Biochemist: The target is a carrier domain-containing protein from Burkholderiales, possibly just one domain of it: MQISERLINVFSAVTQRDVTLDALRDKNLIETLGLNSVDALEVLIRVEGEFGIQIDDEDLSIDLVSSVDTLEQYIRNRLPAATA

The starting binder is a nanobody, numbered sequentially along its chain: QVQLVESGGALVQPGGSLRLSCAASGFTSSGLLFRWYRQAPGKEREWVAGIFTRINYPKYEDSVKGRFTISRDDARNTVYLQMNSLKPEDTAVYYCAKLEFSEDSGVAYYWGQGTQVTVSS

The predicted pose of the binder on its target:
């Protein structure tokens, strides 16, 4: 499953709505999804769990939740190597 | 206003157990991200465990996984760190922190004063 599809599941869980990638592409996630700061933090925490990554404290920012592309790139850079 | 108070630190033998408490007050919202950090003398502070209370999702640093358990008591607005199978390398001041985003996209930290844990035979 692609990172973007798994992200849509995270967004749907936080907002408790059906969400599509087309609705979010090239848009500000905070504004489009109506996220408050607690919701934005929940997105990042669910991302850690969904992808098995650790988001560094210095990277925790609302800017990281600002677009699908930004978040997807962060996740891709942090995914563990396939040599477990 | 916002206040975190740690307690439960003590001197224990290797293999022993302790439970740390972090009592939180002055917070007005649900969905709080709490973390435990520790700092040994002469070392940098390091992350130990975290929990986001809205979804009860605990996380642990690899060296404590399986030995430490983070939990919460919403009625008492308190976060706990149960530490089992303690080792001398767990010796440190343990700090509780609450993290939240500021409206300016940064992260605000609220720190407790720390509680000393010493593991020594």
């Amino acid at each position: 499953m692609q990172i973007s599809e798994r992200l849509i599941n995270v967004f749907s869980a936080v907002t408790q709505r059906d969400v599509t990638l087309d609705a979010l592409r090239d848009k500000n996630l905070i504004e489009t999804l109506g996220l408050n700061s607690v919701d934005a933090l929940e997105v990042l925490i669910r991302v850690e769990g969904e992808f098995g990554i650790q988001i560094d404290d210095e990277d925790l920012s609302i800017d990281l939740v600002s677009s699908v592309d930004t978040l997807e790139q962060y996740i891709r850079n942090r995914l563990p190597a396939a040599t477990a | 206003q916002v206040q975190l108070v740690e307690s439960g630190g003590a001197l224990v033998q290797p293999g022993g157990s302790l439970r740390l408490s972090c009592a939180a007050s002055g917070f007005t919202s649900s969905g709080l991200l709490f973390r435990w950090y520790r700092q040994a003398p002469g070392k940098e502070r390091e992350w130990v465990a975290g929990i986001f209370t809205r979804i009860n999702y605990p996380k642990y640093e690899d060296s404590v996984k399986g030995r430490f358990t983070i939990s919460r008591d919403d009625a008492r607005n308190t976060v706990y760190l149960q530490m089992n199978s303690l080792k001398p390398e767990d010796t440190a001041v343990y700090y509780c922190a609450k993290l939240e985003f500021s409206e300016d996209s940064g992260v605000a930290y609220y720190w407790g004063q720390g509680t000393q844990v010493t593991v020594s035979s």

Where does it sit?

Structural biologist: On a mostly helical face, where the target's hydrophobic L41, I45 and L60 lie among acidic D39, E42, E48 and D57. Every structure here is computed, and every binding outcome is inferred from those structures, never measured.

Biochemist: Each mutant builds on the baseline, the best design so far. Binder E100 grazes target L41, while F101 nestles against target S37, A40, L41, L44 and L60 through I62. Before I order E100R with F101P, does it hurt binding?

Structural biologist: Yes, predicted binding suffers badly, and no reliable pose emerges. Losing that broad aromatic contact may matter, though the edits aren't separated.

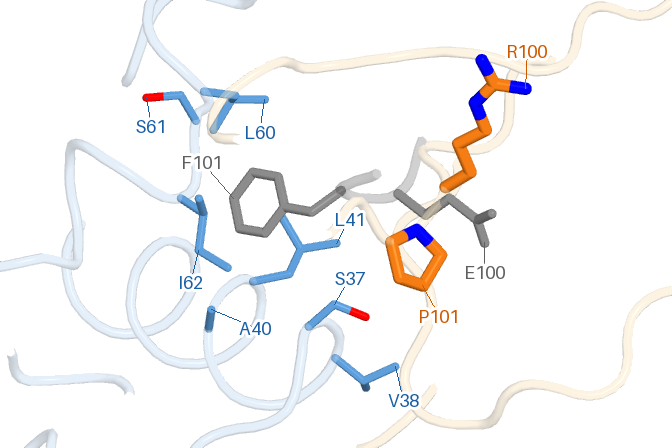
Binder F101P and E100R overlaid on the earlier pose near target L41 and I62, with old side chains gray, new ones orange and target residues blue. The close-ups each come from a single predicted structure, whose polar contacts are dashed; the description keeps to bonds found in a majority of the models.

Biochemist: Binder Y109 leans on and hydrogen-bonds to target D57. Where does Y109R with F101Q land?

Structural biologist: Below the baseline in prediction, without a dependable pose. Arginine could suit an aspartate, but polar glutamine probably replaces the phenyl ring poorly.

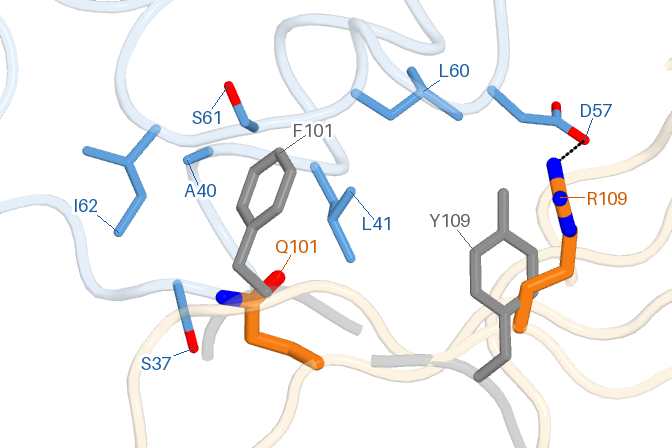
Binder F101Q and Y109R near target L41, D57 and L60.

Biochemist: Binder L33 touches target L41 and I45, and binder I55 touches target E42 and R46. Would L33F with I55L make the complex more or less stable?

Structural biologist: Less stable, as modelled, and its geometry is uncertain. Both positions stay hydrophobic, so size or shape may be responsible.

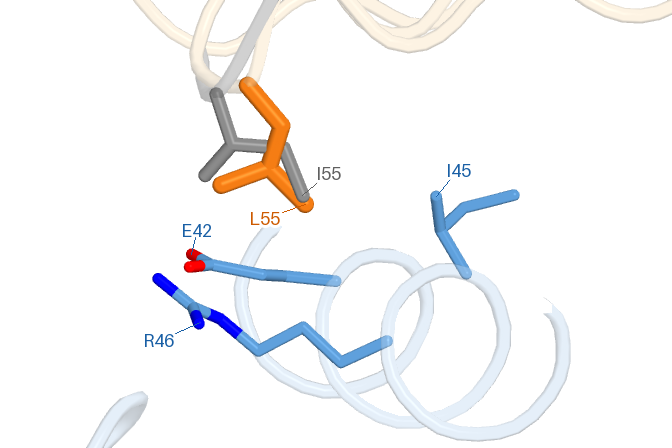
Binder I55L beside target E42, I45 and R46.

Biochemist: Binder F52 covers target L41, E42 and I45, while S105 touches target I62 and shares a backbone hydrogen bond with it. Does the F52V, S105M, Y109H mutant retain less affinity?

Structural biologist: Yes, far less is predicted, with no convincing pose. Valine may cover too little of the helix, and histidine may miss target D57.

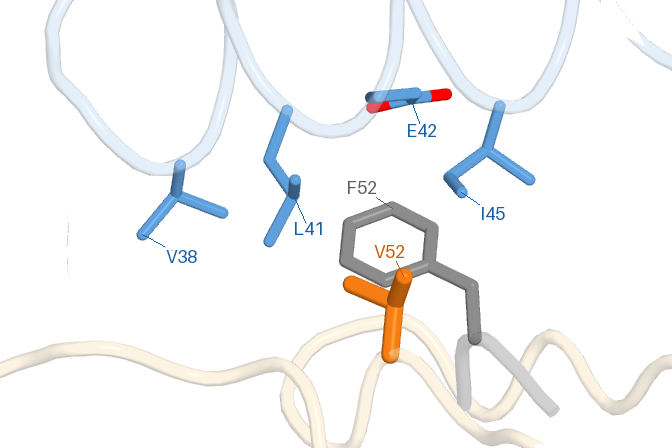
Binder F52V facing target L41, E42 and I45.

Biochemist: Binder V107 rests on target L60. Should V107L with S105G go into affinity maturation?

Structural biologist: Yes, the pair boosts predicted binding and becomes the baseline. G105 gives up packing against target I62 but keeps the backbone bond, which needs no side chain. L107 reaches target D57 as well as L60, so its extra length plausibly helps.

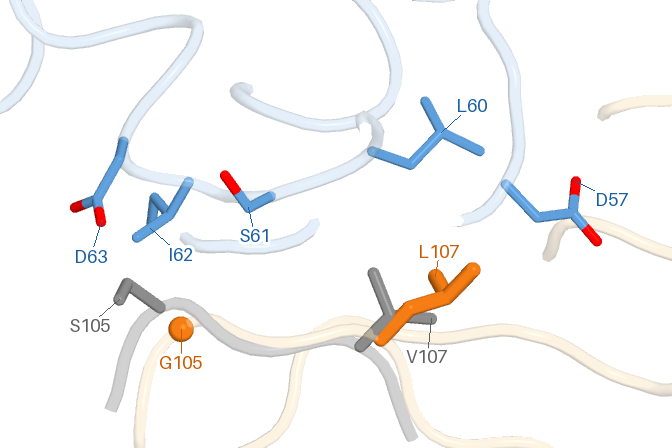
Binder V107L and S105G near target D57, L60 and I62.

Biochemist: Binder G31 skims target V38; R54 touches target V38 and forms salt bridges with D39 and E42. Would G31N, R54P and Y109S hurt binding?

Structural biologist: Yes, severely in the prediction, which finds no trustworthy pose. Proline cannot form those bridges, and serine is probably too short for target D57.

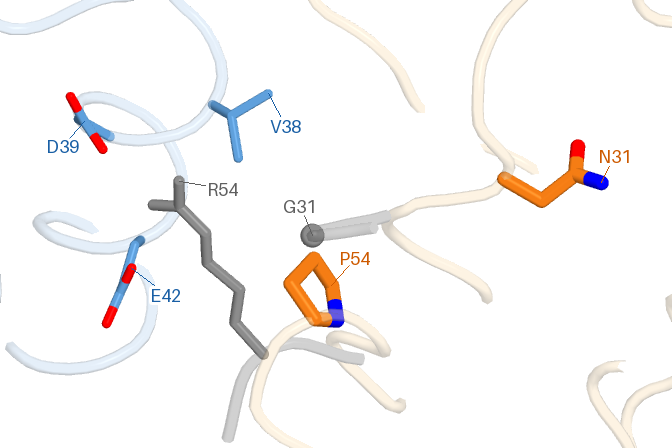
Binder R54P and G31N near target V38, D39 and E42.

Biochemist: Binder K59 lies against target E48 and hydrogen-bonds to target Q54 and the I53 backbone. Where does K59N with F52L and Y109N land?

Structural biologist: Far below the baseline, with no settled computed pose. Three contacting side chains shrink together, perhaps leaving their partners out of reach.

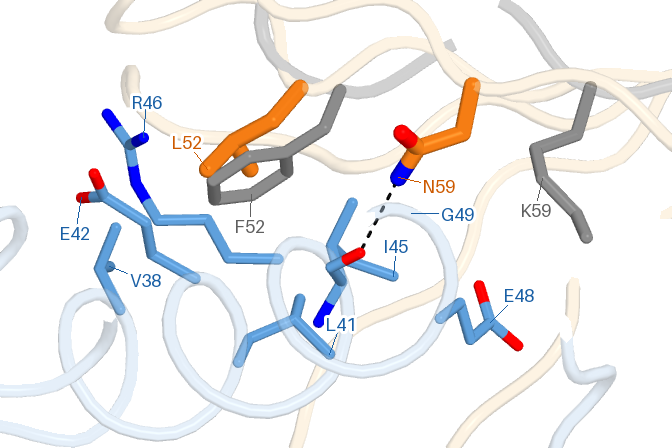
Binder F52L and K59N near target L41, I45 and E48.

Biochemist: Both binder phenylalanines at the interface touch target L41. With F52Y and F101T, is the complex more or less stable?

Structural biologist: Much less stable by prediction, and the binder's placement is unclear. Threonine offers less hydrophobic surface and tyrosine adds a hydroxyl; either could contribute.

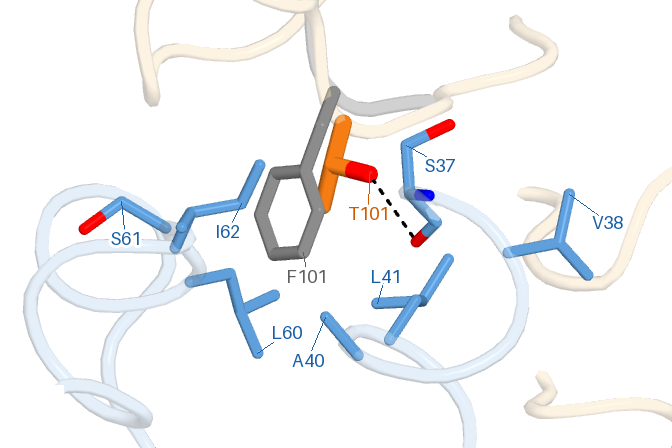
Binder F101T among target A40, L41, L60 and I62.

Biochemist: Binder S30 only brushes target V38, as L99 does target L41. Should S30I with L99Y go forward?

Structural biologist: No, it greatly undermines predicted binding, leaving no credible pose. Such faint contacts don't explain that, though crowding by larger side chains is possible.

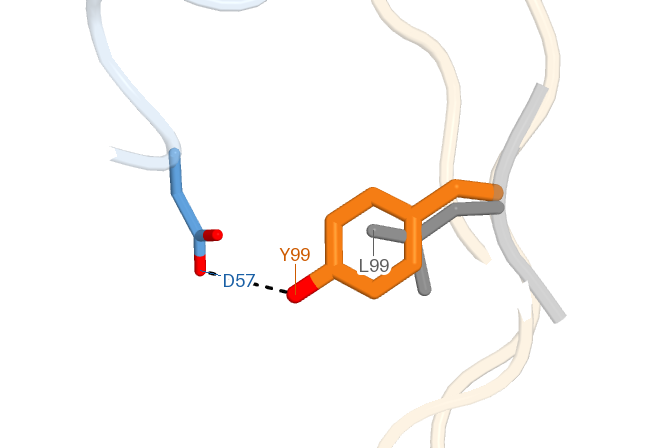
Binder L99Y with target D57.

Biochemist: Binder R35 forms a salt bridge with target D57, F34 has no consistent target contact, and G31 grazes target V38. Before I order G31N, F34L and R35K together, do they hurt?

Structural biologist: No, they help predicted binding, and all three join the baseline. K35 keeps the bridge, while N31 and L34 add no firm contact. Binder Y57 trades packing against target E48 for I45. A subtle repositioning may help, but the contacts give no clear cause.

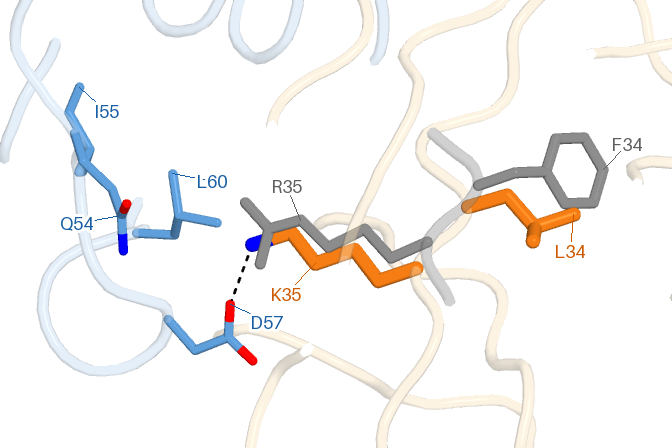
Binder R35K and F34L near target D57 and L60.

Biochemist: Binder R54 and I55 both meet target E42, and L99 now skims target L41, D57 and L60. Does the R54V, I55K, L99M mutant retain less affinity?

Structural biologist: Yes, much less is expected, and no pose is reliable. Valine forfeits the bridges to target D39 and E42, and a lysine next door apparently cannot compensate.

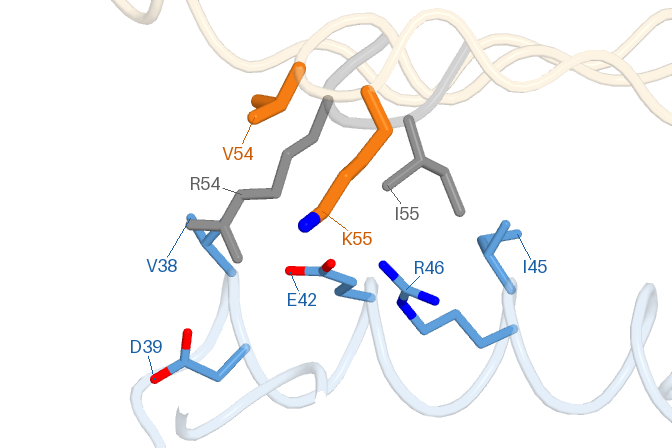
Binder I55K and R54V near target D39, E42 and R46.

Biochemist: Binder K35 pairs with target D57, and L107 touches target D57 and L60. Where does K35N with L107W land?

Structural biologist: Far below the baseline as computed, with the docking unresolved. Asparagine removes the charge facing the aspartate, and tryptophan may be too bulky.

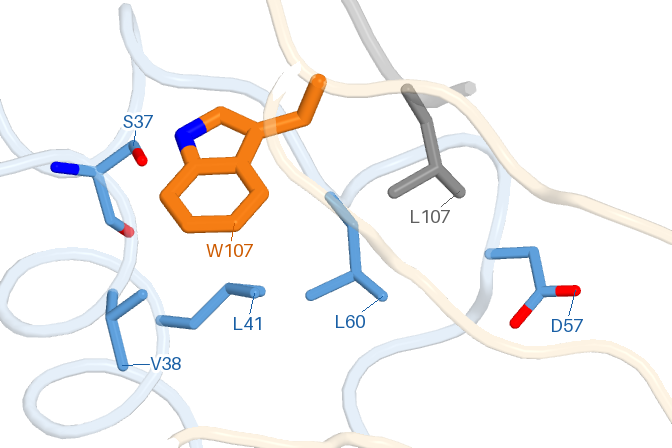
Binder L107W overlaid on the earlier pose near target L41, D57 and L60.

Biochemist: Binder F52 now spans target V38, L41, E42 and I45, with binder I55 still on target E42 and R46. Would F52S with I55L raise or lower stability?

Structural biologist: Lower it, in the model. S52 touches only target I45, and L55 sits on target I45 and R46. Binder R54 loses its bridge to target D39. Binder L32 picks up target L41 and E42, seemingly without making up for the missing ring.

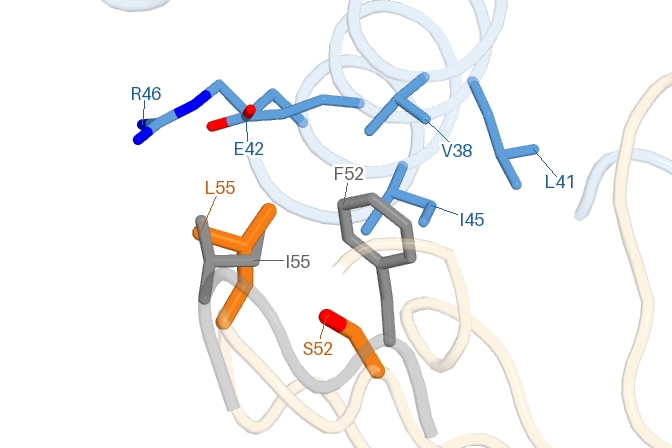
Binder F52S and I55L near target L41, I45 and R46.

Biochemist: Binder N31 brushes target V38, while K35 and Y109 share target D57. Does the N31G, K35R, Y109K mutant retain less affinity?

Structural biologist: Yes, predicted affinity falls, although R35 bridges to target E48 and D57, and K109 also bridges to D57. Extra salt bridges needn't help: burying charge costs hydration. Losing the tyrosine or reversing two earlier edits could also matter.

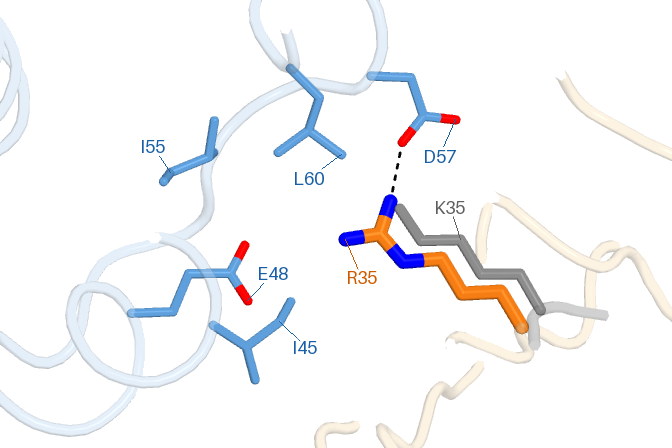
Binder K35R near target E48 and D57.

Biochemist: Binder F52 lies across the target helix, and E100 scarcely reaches target L41. Should F52Y with E100M go into maturation?

Structural biologist: No, it weakens modelled binding. Y52 hydrogen-bonds to target E42 and keeps I45 but loses V38 and L41; M100 remains marginal. Binder I55 also loses target E42. The polar bond may not repay the lost packing.

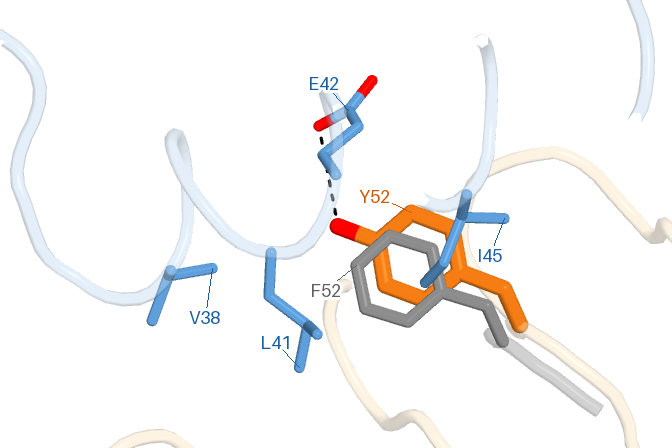
Binder F52Y facing target V38, L41, E42 and I45.

Biochemist: Binder Y57 rests on target I45 and G49, while P58 has no lasting target contact. Does Y57V with P58K hurt binding?

Structural biologist: No, predicted binding improves, making this the baseline. V57 keeps target I45, and K58 makes no steady contact. Binder K59 gains a salt bridge to target E48, while L33 loses target I45. Replacing the ring and proline may let neighboring K59 settle better.

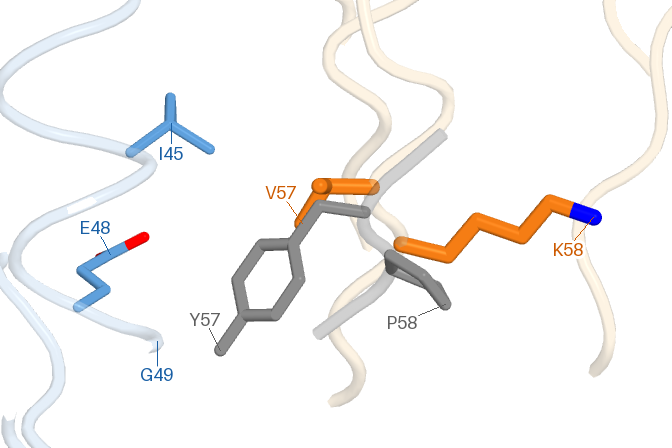
Binder Y57V and P58K near target I45, E48 and G49.

Biochemist: Binder L33 now touches just target L41, and R54 still bridges target D39 and E42. Where does L33V with R54F land?

Structural biologist: Far below the baseline in prediction, without a well-defined pose. Phenylalanine cannot pair with those acids, and valine may fall short of target L41.

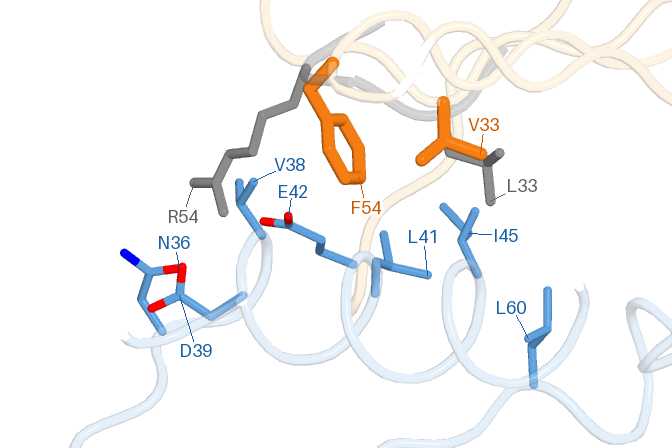
Binder R54F and L33V near target D39, L41 and E42.

Biochemist: Binder F52 and R54 both contact target V38 and E42. With F52M and R54K, is the complex more or less stable?

Structural biologist: Less stable, as computed. M52 keeps target L41, E42 and I45, but K54 bridges only to E42, and neither holds V38. Despite some new contacts elsewhere, lysine may be a poor substitute for arginine's broad head, which spans two acids.

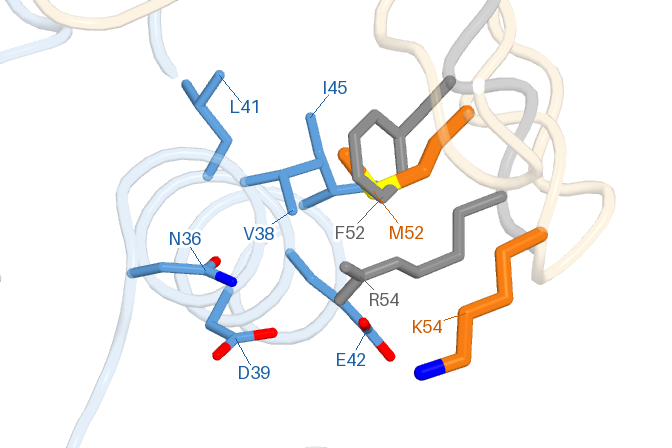
Binder F52M and R54K near target V38, D39 and E42.

Biochemist: Which design comes out best?

Structural biologist: The one carrying G31N, F34L, R35K, Y57V, P58K, S105G and V107L, predicted to bind far better than the start, with a confidently modelled interface: QVQLVESGGALVQPGGSLRLSCAASGFTSSNLLLKWYRQAPGKEREWVAGIFTRINVKKYEDSVKGRFTISRDDARNTVYLQMNSLKPEDTAVYYCAKLEFSEDGGLAYYWGQGTQVTVSS

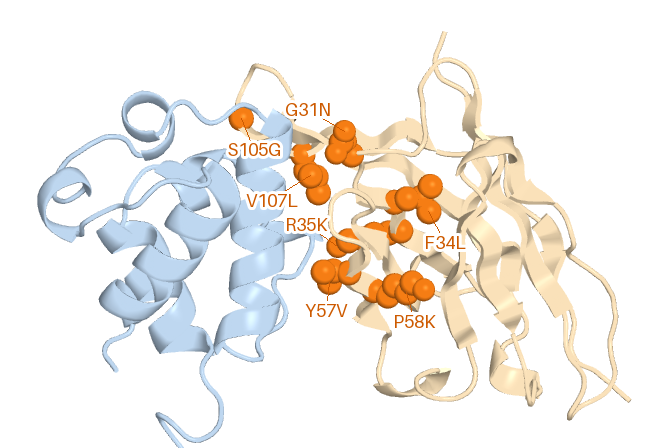
The final complex, with the target pale blue, the binder pale orange and side chains changed from the start as orange spheres.

Biochemist: So what does this target want from a binder?

Structural biologist: The predictions favor a hydrophobic center with specific partners for the surrounding acids. Binder F52 and F101 cover the patch around target L41, supported by L33, I55 and V57 along the helix and L107 on target L60. Glycine suffices at binder 105 for the backbone bond to target I62.

Around that center, they favor binder R54 for target D39 and E42, binder K59 for target E48, and binder K35, Y37 and Y109 for target D57. Binder W47, never edited, rests on target Q54.

They disfavor mutants that replace either phenylalanine, R54 or Y109, remove the charge at 35, or put large aromatics at binder 33, 99 or 107. Because every mutant combines edits, these preferences for individual positions remain inferences.